The target is a CdiI immunity protein domain-containing protein from Rhodobacterales.

Target sequence: MVSLDSWKRTMFLLCGPETYDPDALKAGLEIDPDDSRRFRERFEAVLRYRPLTADEYEKDIGFHFDNDEEMYGYLRAMFDFLFQRGPFPE

Starting nanobody, numbered sequentially rather than by an antibody scheme: EVQLVESGGGLVQPGRSLTLSCAASGFTISSAAMGWYRQAPGKQRELVAAIVGIMYGAADSVKGRFTISRDNAKNSIYLQMNSLRPEDTALYYCAAKQRNRPGEKYWGQGTQVTVSS

This is the structural model for those sequences.
């Protein structure tokens, strides 16, 4: 799986406040199955072990959440969109 | 078709406040990523603040001083700028990215904010 820092950089570049483009991230992941698998595995670990606080997410990716539960709710929605045919996360 | 029109810029003294407005037409802002950017002479355009759904973020240089907000009924976003500094002097742009338009970002003409004694 990708490192946590690599995962955060991807989220910053494609799902951050300067460029919020979950459709572009999804399309890129569909091109390369090995990149998709490594990214998905890290994302699953993030959701399972919850290594990030809302303050750390805001510092590194740029979006503000009032608390960790709100942030992880959003991250679950993003995972569902990218990998589980869920609705566009907003 | 898509139009973004900024207003509210002007000349103000340091420590004062301004509110910028951006009225959008040709699309519904509730379904778009919206943001404020600024460009000072000789510098690159930089993100000031963005709002996407219920999420928002602000650049470190303006955190605690600037607040982005949205009014869906008026199809508009705002930038409340408090404790203005000379370093905030720039042309301020509204920007929008619609979901179904990959790679496309729409820009307003900009409104000038000048902070000087």
């Amino acid at each position: 799986m990708v490192s946590l820092d690599s995962w955060k950089r991807t989220m910053f570049l494609l799902c951050g406040p300067e460029t919020y483009d979950p459709d572009a991230l999804k399309a890129g992941l569909e091109i390369d199955p090995d990149d998709s698998r490594r990214f998905r595995e890290r994302f699953e670990a993030v959701l399972r072990y919850r290594p990030l606080t809302a303050d750390e997410y805001e510092k590194d990716i740029g979006f503000h959440f009032d608390n960790d539960e709100e942030m992880y709710g959003y991250l679950r929605a993003m995972f569902d969109f990218l990998f589980q045919r869920g609705p566009f996360p907003e | 078709e898509v139009q973004l029109v900024e207003s509210g810029g002007g000349l103000v003294q340091p420590g004062r406040s301004l509110t910028l407005s951006c009225a959008a037409s040709g699309f519904t802002i509730s379904s778009a990523a919206m943001g404020w950017y600024r460009q000072a002479p000789g510098k690159q355009r930089e993100l000031v603040a963005a709002i996407v759904g219920i999420m928002y973020g602000a650049a470190d240089s303006v955190k605690g001083r600037f607040t982005i907000s949205r009014d869906n009924a008026k199809n508009s976003i705002y930038l409340q700028m408090n404790s203005l500094r000379p370093e905030d002097t720039a042309l301020y742009y509204c920007a929008a990215k619609q979901r179904n338009r990959p790679g496309e970002k729409y820009w307003g003409q900009g409104t000038q904010v000048t902070v000087s004694s």

Nothing here has been tested in the laboratory: the structures and all effects on binding are a model's predictions.

The first variant carries R99I, in the binder's CDR3, and ranks worse than the starting design. Arg99 forms a salt bridge with the target's Asp23 and rests against both that residue and Phe88. Isoleucine could in principle suit an aromatic neighbour, but it has neither arginine's reach nor its charge. The model cannot place this variant reliably, so blaming the missing charge is an inference. The starting design remains the baseline, the best design so far and the parent of the next variant.

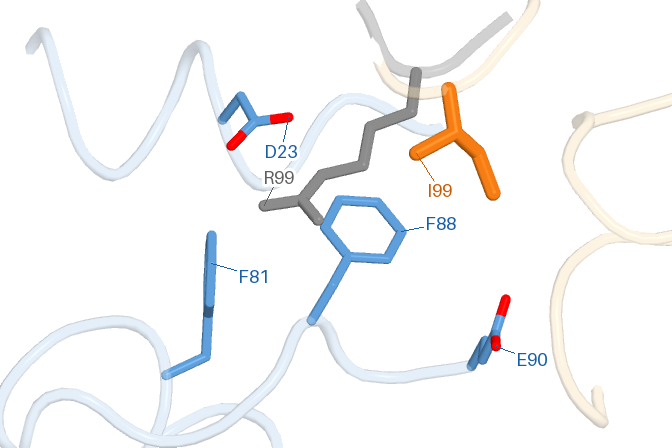
R99I laid onto the earlier design's pose, with the old side chain in gray, the new one in orange, and target residues Asp23, Phe81, Phe88 and Glu90 in blue. These views use one predicted model apiece and draw its polar contacts as dashes; the text follows the consensus of the predictions, so the two can differ.

With G57W, in CDR2, the modelled interface improves. Gly57 only grazes the target's Gly62 and Phe63, whereas tryptophan lies against both and also reaches the target's Pro17. The binder's Ala50 loses its own contact with Pro17, but covering this nonpolar patch with a side chain appears to outweigh that cost. G57W joins the baseline.

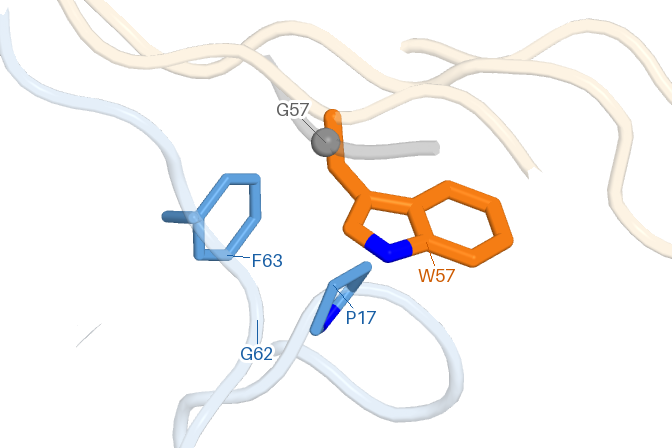
G57W beside the target's Pro17, Gly62 and Phe63.

W57A shrinks that same side chain, and the variant ranks about level with the baseline. Alanine still meets the target's Pro17 and Phe63, though not Gly62. Elsewhere in the binder, Ala50 returns to Pro17, Tyr37 gains a hydrogen bond to the backbone of the target's Glu18, and Arg99 gains a salt bridge with the target's Glu90. These gains may offset the surface given up with the large ring. The baseline keeps Trp57.

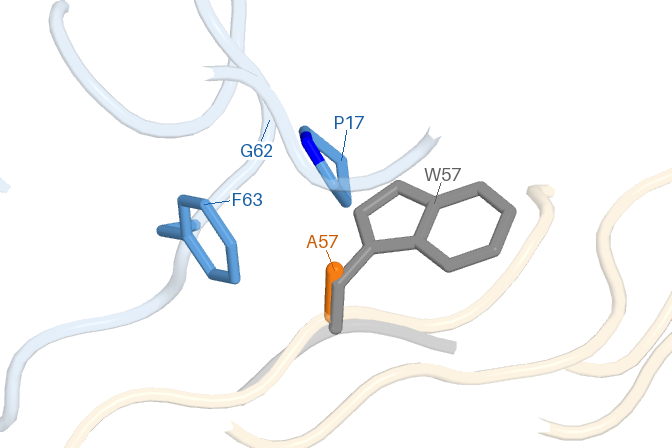
W57A with target residues Pro17, Gly62 and Phe63.

K97A, in CDR3, gives a far poorer predicted binder. Lys97 lies along the target's loop residue Asp21 and pairs with its negative charge. A methyl group can neither span that distance nor form a salt bridge, and no dependable docking arrangement emerges for the variant. This suggests that the lysine helps anchor CDR3, and it is retained.

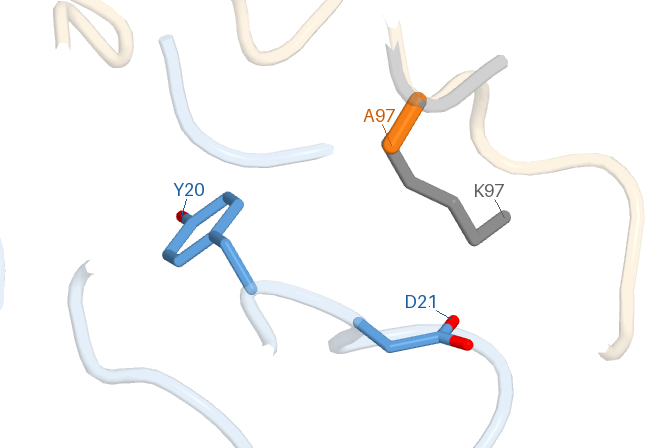
K97A superimposed on the earlier design's pose, near the target's Tyr20 and Asp21.

The CDR2 mutation Y56Q ranks far worse than the baseline. Tyr56 holds the target's His64 through a hydrogen bond between their backbones, further hydrogen bonding to the histidine, and close packing. Glutamine can form hydrogen bonds too, but it is flexible and has no aromatic face to offer. The variant's placement is uncertain, so the lost ring is only a likely explanation. Tyr56 stays.

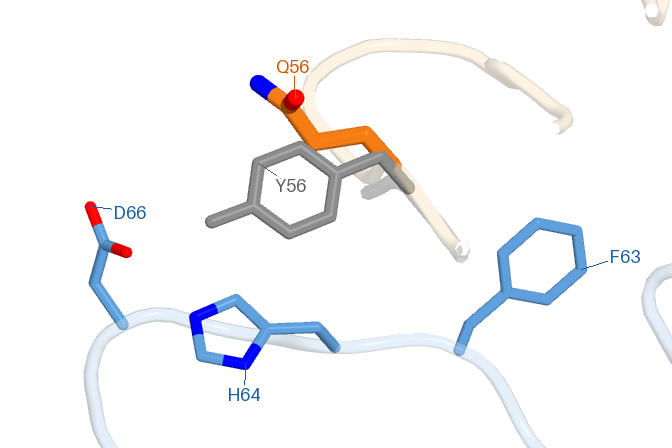
Y56Q laid onto the earlier design's pose, with the target's Phe63, His64 and Asp66.

When V52L is introduced in CDR2, the modelled interface deteriorates sharply. Val52 nestles against the target's aromatic loop residues Tyr20 and Phe63. Leucine is also hydrophobic, but it is longer and branches farther from the backbone, and the model finds no convincing fit for the variant. The site seems to select for shape as well as hydrophobicity, so even a conservative substitution can be costly. The mutation is dropped.

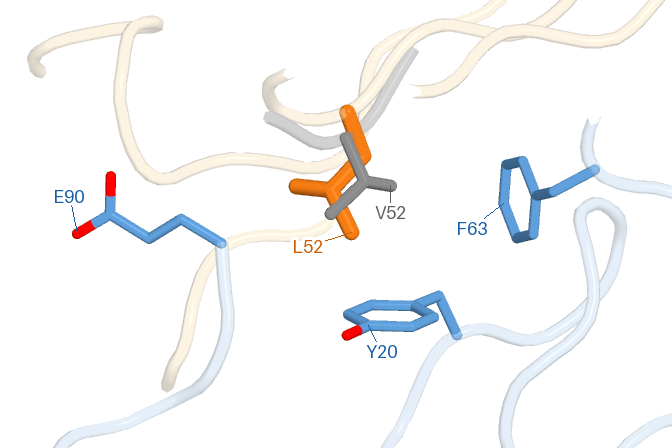
V52L among target residues Tyr20, Phe63 and Glu90.

V52W places an aromatic side chain at the same position and ranks far worse. Rings often pack well with other rings, but only where there is room, and the space valine fills beside the target's Tyr20 and Phe63 is probably too small for an indole. Again there is no trustworthy pose to inspect. Both enlargements are consistent with a tight site, and the baseline keeps Val52.

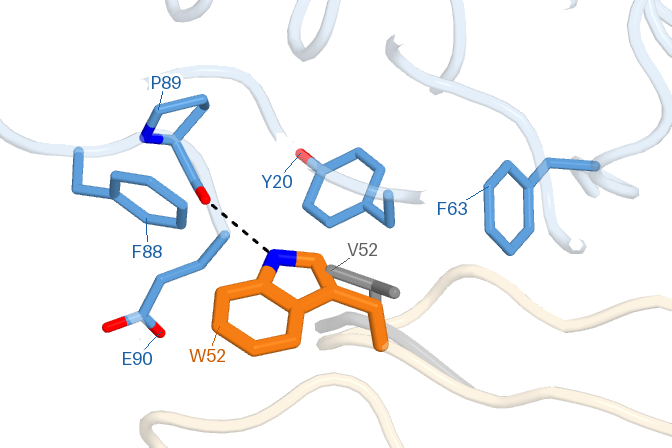
V52W with the target's Tyr20, Phe63, Phe88, Pro89 and Glu90.

The variant with W57F, also in CDR2, is a much poorer predicted binder. Phenylalanine might be expected to reproduce tryptophan's contacts with the target's Pro17, Gly62 and Phe63, yet the model cannot settle on a binding arrangement. Size alone is no explanation, since both the larger tryptophan and the smaller alanine are accommodated. The contacts leave this result unexplained, and the baseline is unchanged.

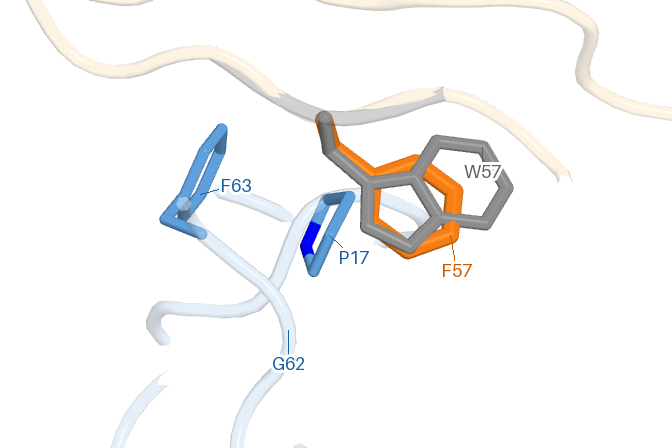
W57F overlaid on the earlier design's pose, beside the target's Pro17, Gly62 and Phe63.

A32R, in CDR1, ranks better than the baseline. Neither alanine nor arginine makes a persistent contact with the target here, and the only change elsewhere is that the binder's Lys105 loses its hydrogen bond to the backbone of the target's Glu18. Direct contacts therefore do not account for the gain. Extra positive charge may suit this acidic target, or arginine may influence the nearby binder loops, but both ideas are conjecture. The baseline now carries A32R and G57W.

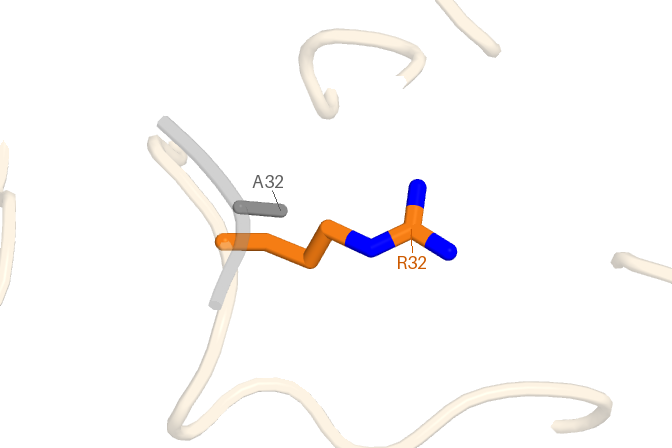
A32R, with no target residue near enough to be drawn.

With Y56T in CDR2, the modelled interface deteriorates greatly. Threonine preserves the backbone hydrogen bond with the target's His64, which needs no particular side chain. It loses the packing and the additional hydrogen bonding that tyrosine provides. Backbone pairing alone thus seems insufficient at this position, and the mutation is not kept.

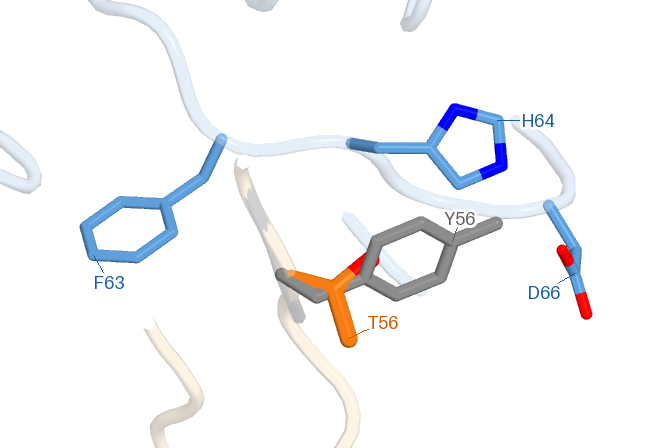
Y56T next to target residues Phe63, His64 and Asp66.

W57A is now made on the baseline containing Arg32, and it yields a far better predicted binder. As before, alanine touches the target's Pro17 and Phe63 and gives up Gly62, while the binder's Ala50 regains Pro17 and its Tyr37 bonds to the backbone of the target's Glu18. In CDR3, Lys97 takes over from Arg99 as the salt-bridge partner of the target's Asp23.

A small side chain at position 57 plausibly lets the surrounding binder surface settle closer while still covering the nonpolar patch. The same mutation is neutral when residue 32 is alanine, so its value appears to depend on Arg32, although the contacts do not reveal how. A mutation's effect in one sequence need not carry over to another. The new baseline has Arg32 and Ala57.

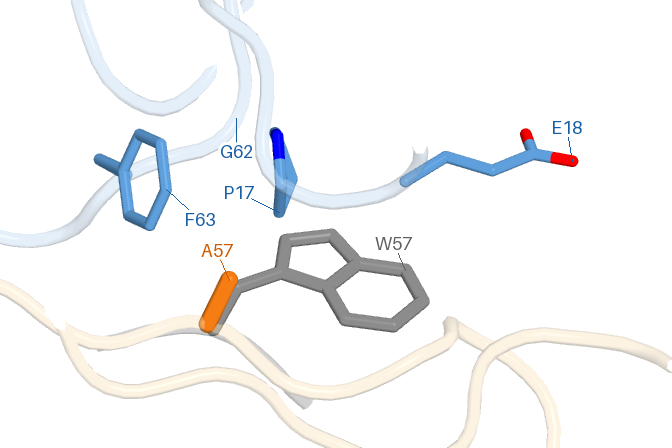
W57A with the target's Pro17, Glu18, Gly62 and Phe63.

Y56S, at the neighbouring CDR2 position, ranks worse than this baseline. Like threonine, serine keeps only the backbone hydrogen bond with the target's His64. Its hydroxyl sits close to the main chain and probably cannot stand in for one held at the end of a ring. The penalty is smaller than for glutamine or threonine, but the baselines differ, so this does not establish serine as the better substitute. All three lack the ring, and Tyr56 remains.

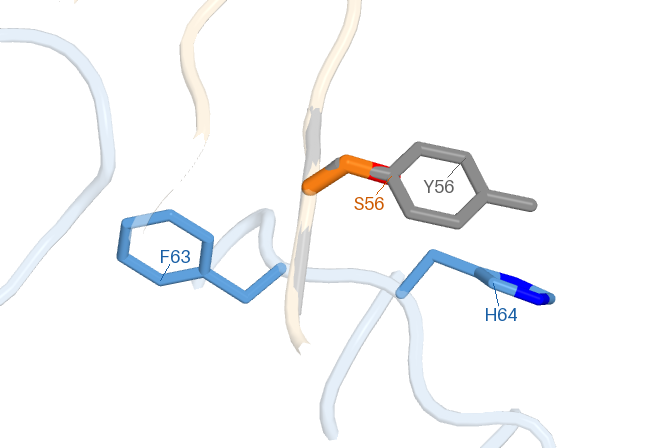
Y56S beside the target's Phe63 and His64.

The CDR3 mutation G103Q makes a much poorer predicted binder. Gly103 hydrogen-bonds through its backbone to the target's Asp21, whereas glutamine has no lasting contact with the target. The effects spread: the binder's Lys97 loses the target's Asp23 and Phe88, and its Tyr37 loses the bond to the target's Glu18, although Arg99 picks up Asp23. Glycine allows backbone conformations that other residues resist, and the loop may need one here. Gly103 is kept.

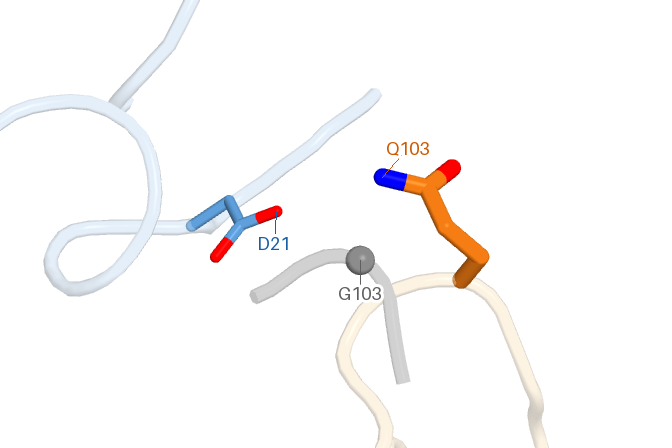
G103Q and the target's Asp21.

K97L, also in CDR3, ranks far worse. In this baseline Lys97 forms salt bridges with the target's Asp21 and Asp23 and lies against Asp21 and Phe88. Leucine retains only the Phe88 contact. Elsewhere, the binder's Arg99 switches its salt bridge from the target's Glu90 to Asp23, and binder residues Tyr37 and Arg101 lose their hydrogen bonds to the target. Taken with K97A, this suggests that nonpolar contact cannot replace a positive charge beside these aspartates. The lysine stays.

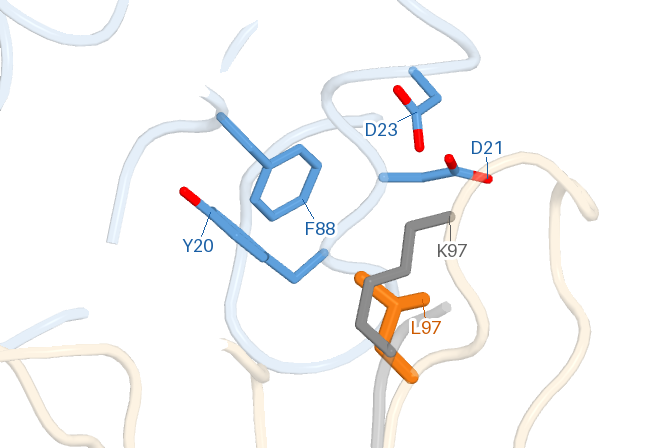
K97L among target residues Tyr20, Asp21, Asp23 and Phe88.

S31H, in CDR1, leaves the ranking essentially unchanged. Serine hydrogen-bonds to the backbone of Glu90, the last residue of the target sequence, while histidine leans against that residue instead. One modest interaction seems to substitute for another, perhaps because a chain end can adapt to either. With no clear gain, the baseline retains Ser31.

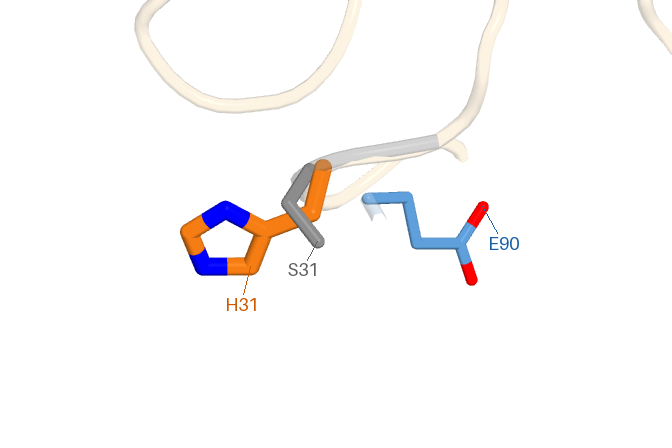
S31H next to the target's Glu90.

The modelled interface deteriorates with K105H, in CDR3. Lys105 now donates a hydrogen bond to the backbone of the target's Thr19, and the shorter, mostly neutral histidine finds no consistent partner. The binder's Lys97 also loses the target's Asp23 and Phe88, while its Arg99 trades a salt bridge with Glu90 for one with Asp23. Lysine's reach may help keep the whole loop aligned, and it is retained.

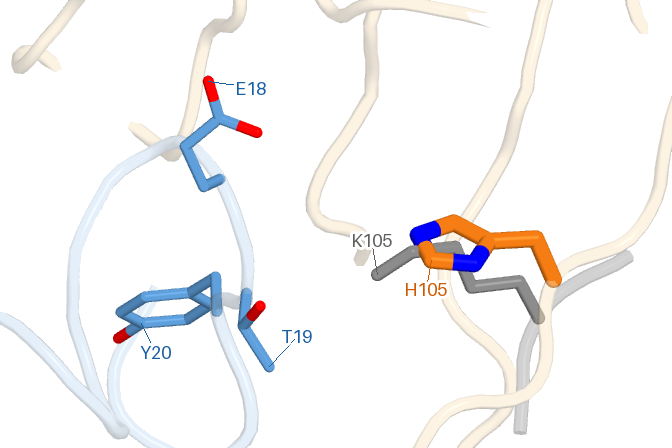
K105H with the target's Glu18, Thr19 and Tyr20.

A variant carrying Q98Y in CDR3 ranks far worse than the baseline. Gln98 only brushes the target's Asp23, and tyrosine makes no stable contact, so little is lost directly. Its neighbours in the binder change more: Lys97 lets go of the target's Asp23 and Phe88, and Arg99 loses its salt bridge with the target's Glu90. The binder's Lys105 gains a bond to the backbone of the target's Glu18, apparently without making up the difference. The bulky ring may disturb how the loop presents its charges. Gln98 stays.

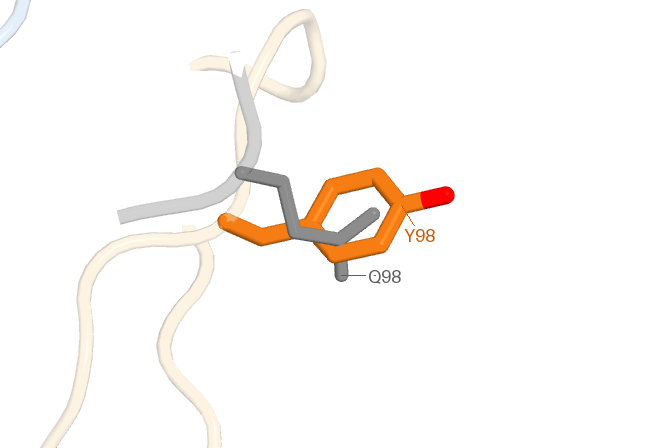
Q98Y, with no target residue close enough to appear.

P102I, farther along CDR3, produces a poorer predicted binder. Both proline and isoleucine sit against the target's helical residues Asp23 and Ala24. However, the backbone of the binder's Arg101 loses its hydrogen bond to Asp23, and its Lys97 no longer touches the target's Phe88. Proline's ring restricts the backbone, so it may hold the loop in a shape that supports those interactions. The mutation is not carried forward.

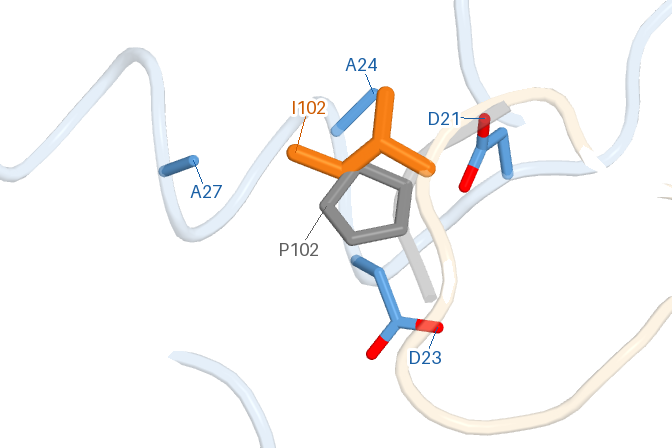
P102I near target residues Asp21, Asp23, Ala24 and Ala27.

P102V puts a smaller branched side chain at the same position and ranks far worse. Valine still meets the target's Asp23 and Ala24, and no other contact changes, so the contacts explain neither the drop nor why it exceeds isoleucine's. Both results are compatible with a role for proline's backbone constraint, and Pro102 is kept.

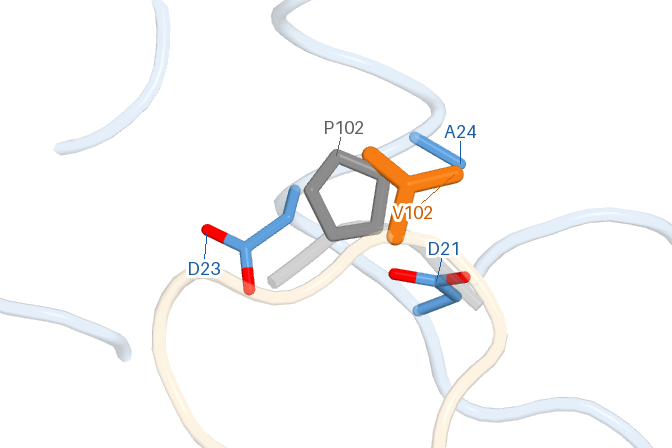
P102V beside the target's Asp21, Asp23 and Ala24.

The best design overall differs from the start by A32R and G57A, the latter reached by way of tryptophan. It ranks far better than the starting nanobody, and its interface is predicted with confidence.

Its sequence is: EVQLVESGGGLVQPGRSLTLSCAASGFTISSRAMGWYRQAPGKQRELVAAIVGIMYAAADSVKGRFTISRDNAKNSIYLQMNSLRPEDTALYYCAAKQRNRPGEKYWGQGTQVTVSS

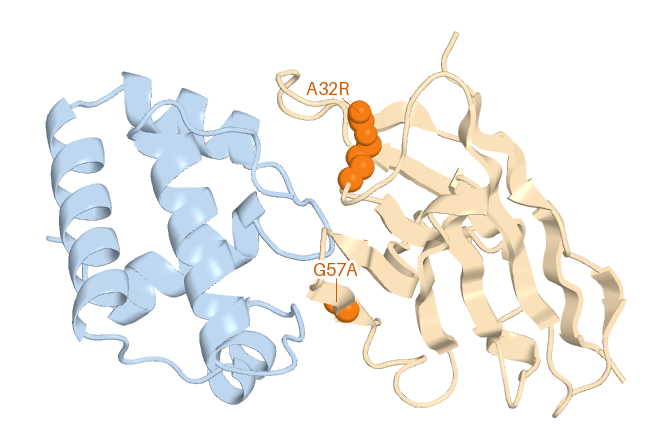
The whole final complex, with the target in pale blue, the binder in pale orange, and the side chains changed by A32R and G57A as orange spheres.

The predictions favor a binder that fits the target's nonpolar loop residues closely with CDR2. Position 52 is best served by a compact valine against the target's Tyr20 and Phe63, and position 56 by a tyrosine that engages the target's His64 through both backbone and side chain. At position 57, alanine is preferred against the target's Pro17 and Phe63 when the binder also has Arg32, which helps without a steady contact of its own. The binder's Met55 lies against the target's Tyr20, Phe63, Phe65 and Tyr74, and its Tyr37, Leu47 and Ala50 meet the target's Pro17 and Glu18 region, though no variant tests these positions.

Toward the target's acidic Asp21, Asp23 and Glu90, the predictions favor long, positively charged side chains in CDR3: Lys97 for the aspartates and Arg99 for Glu90, both also resting on the target's Phe88. The binder's Lys105 reaches the target backbone, while its Gln98, Pro102 and Gly103 appear to maintain the loop's shape. Position 31 accepts either serine or histidine. The changes to avoid in the binder are enlarging Val52, replacing Tyr56 with a smaller polar residue, putting phenylalanine at position 57, removing the positive charges at 97, 99 or 105, and treating a CDR3 residue as free to change merely because its side chain makes little contact.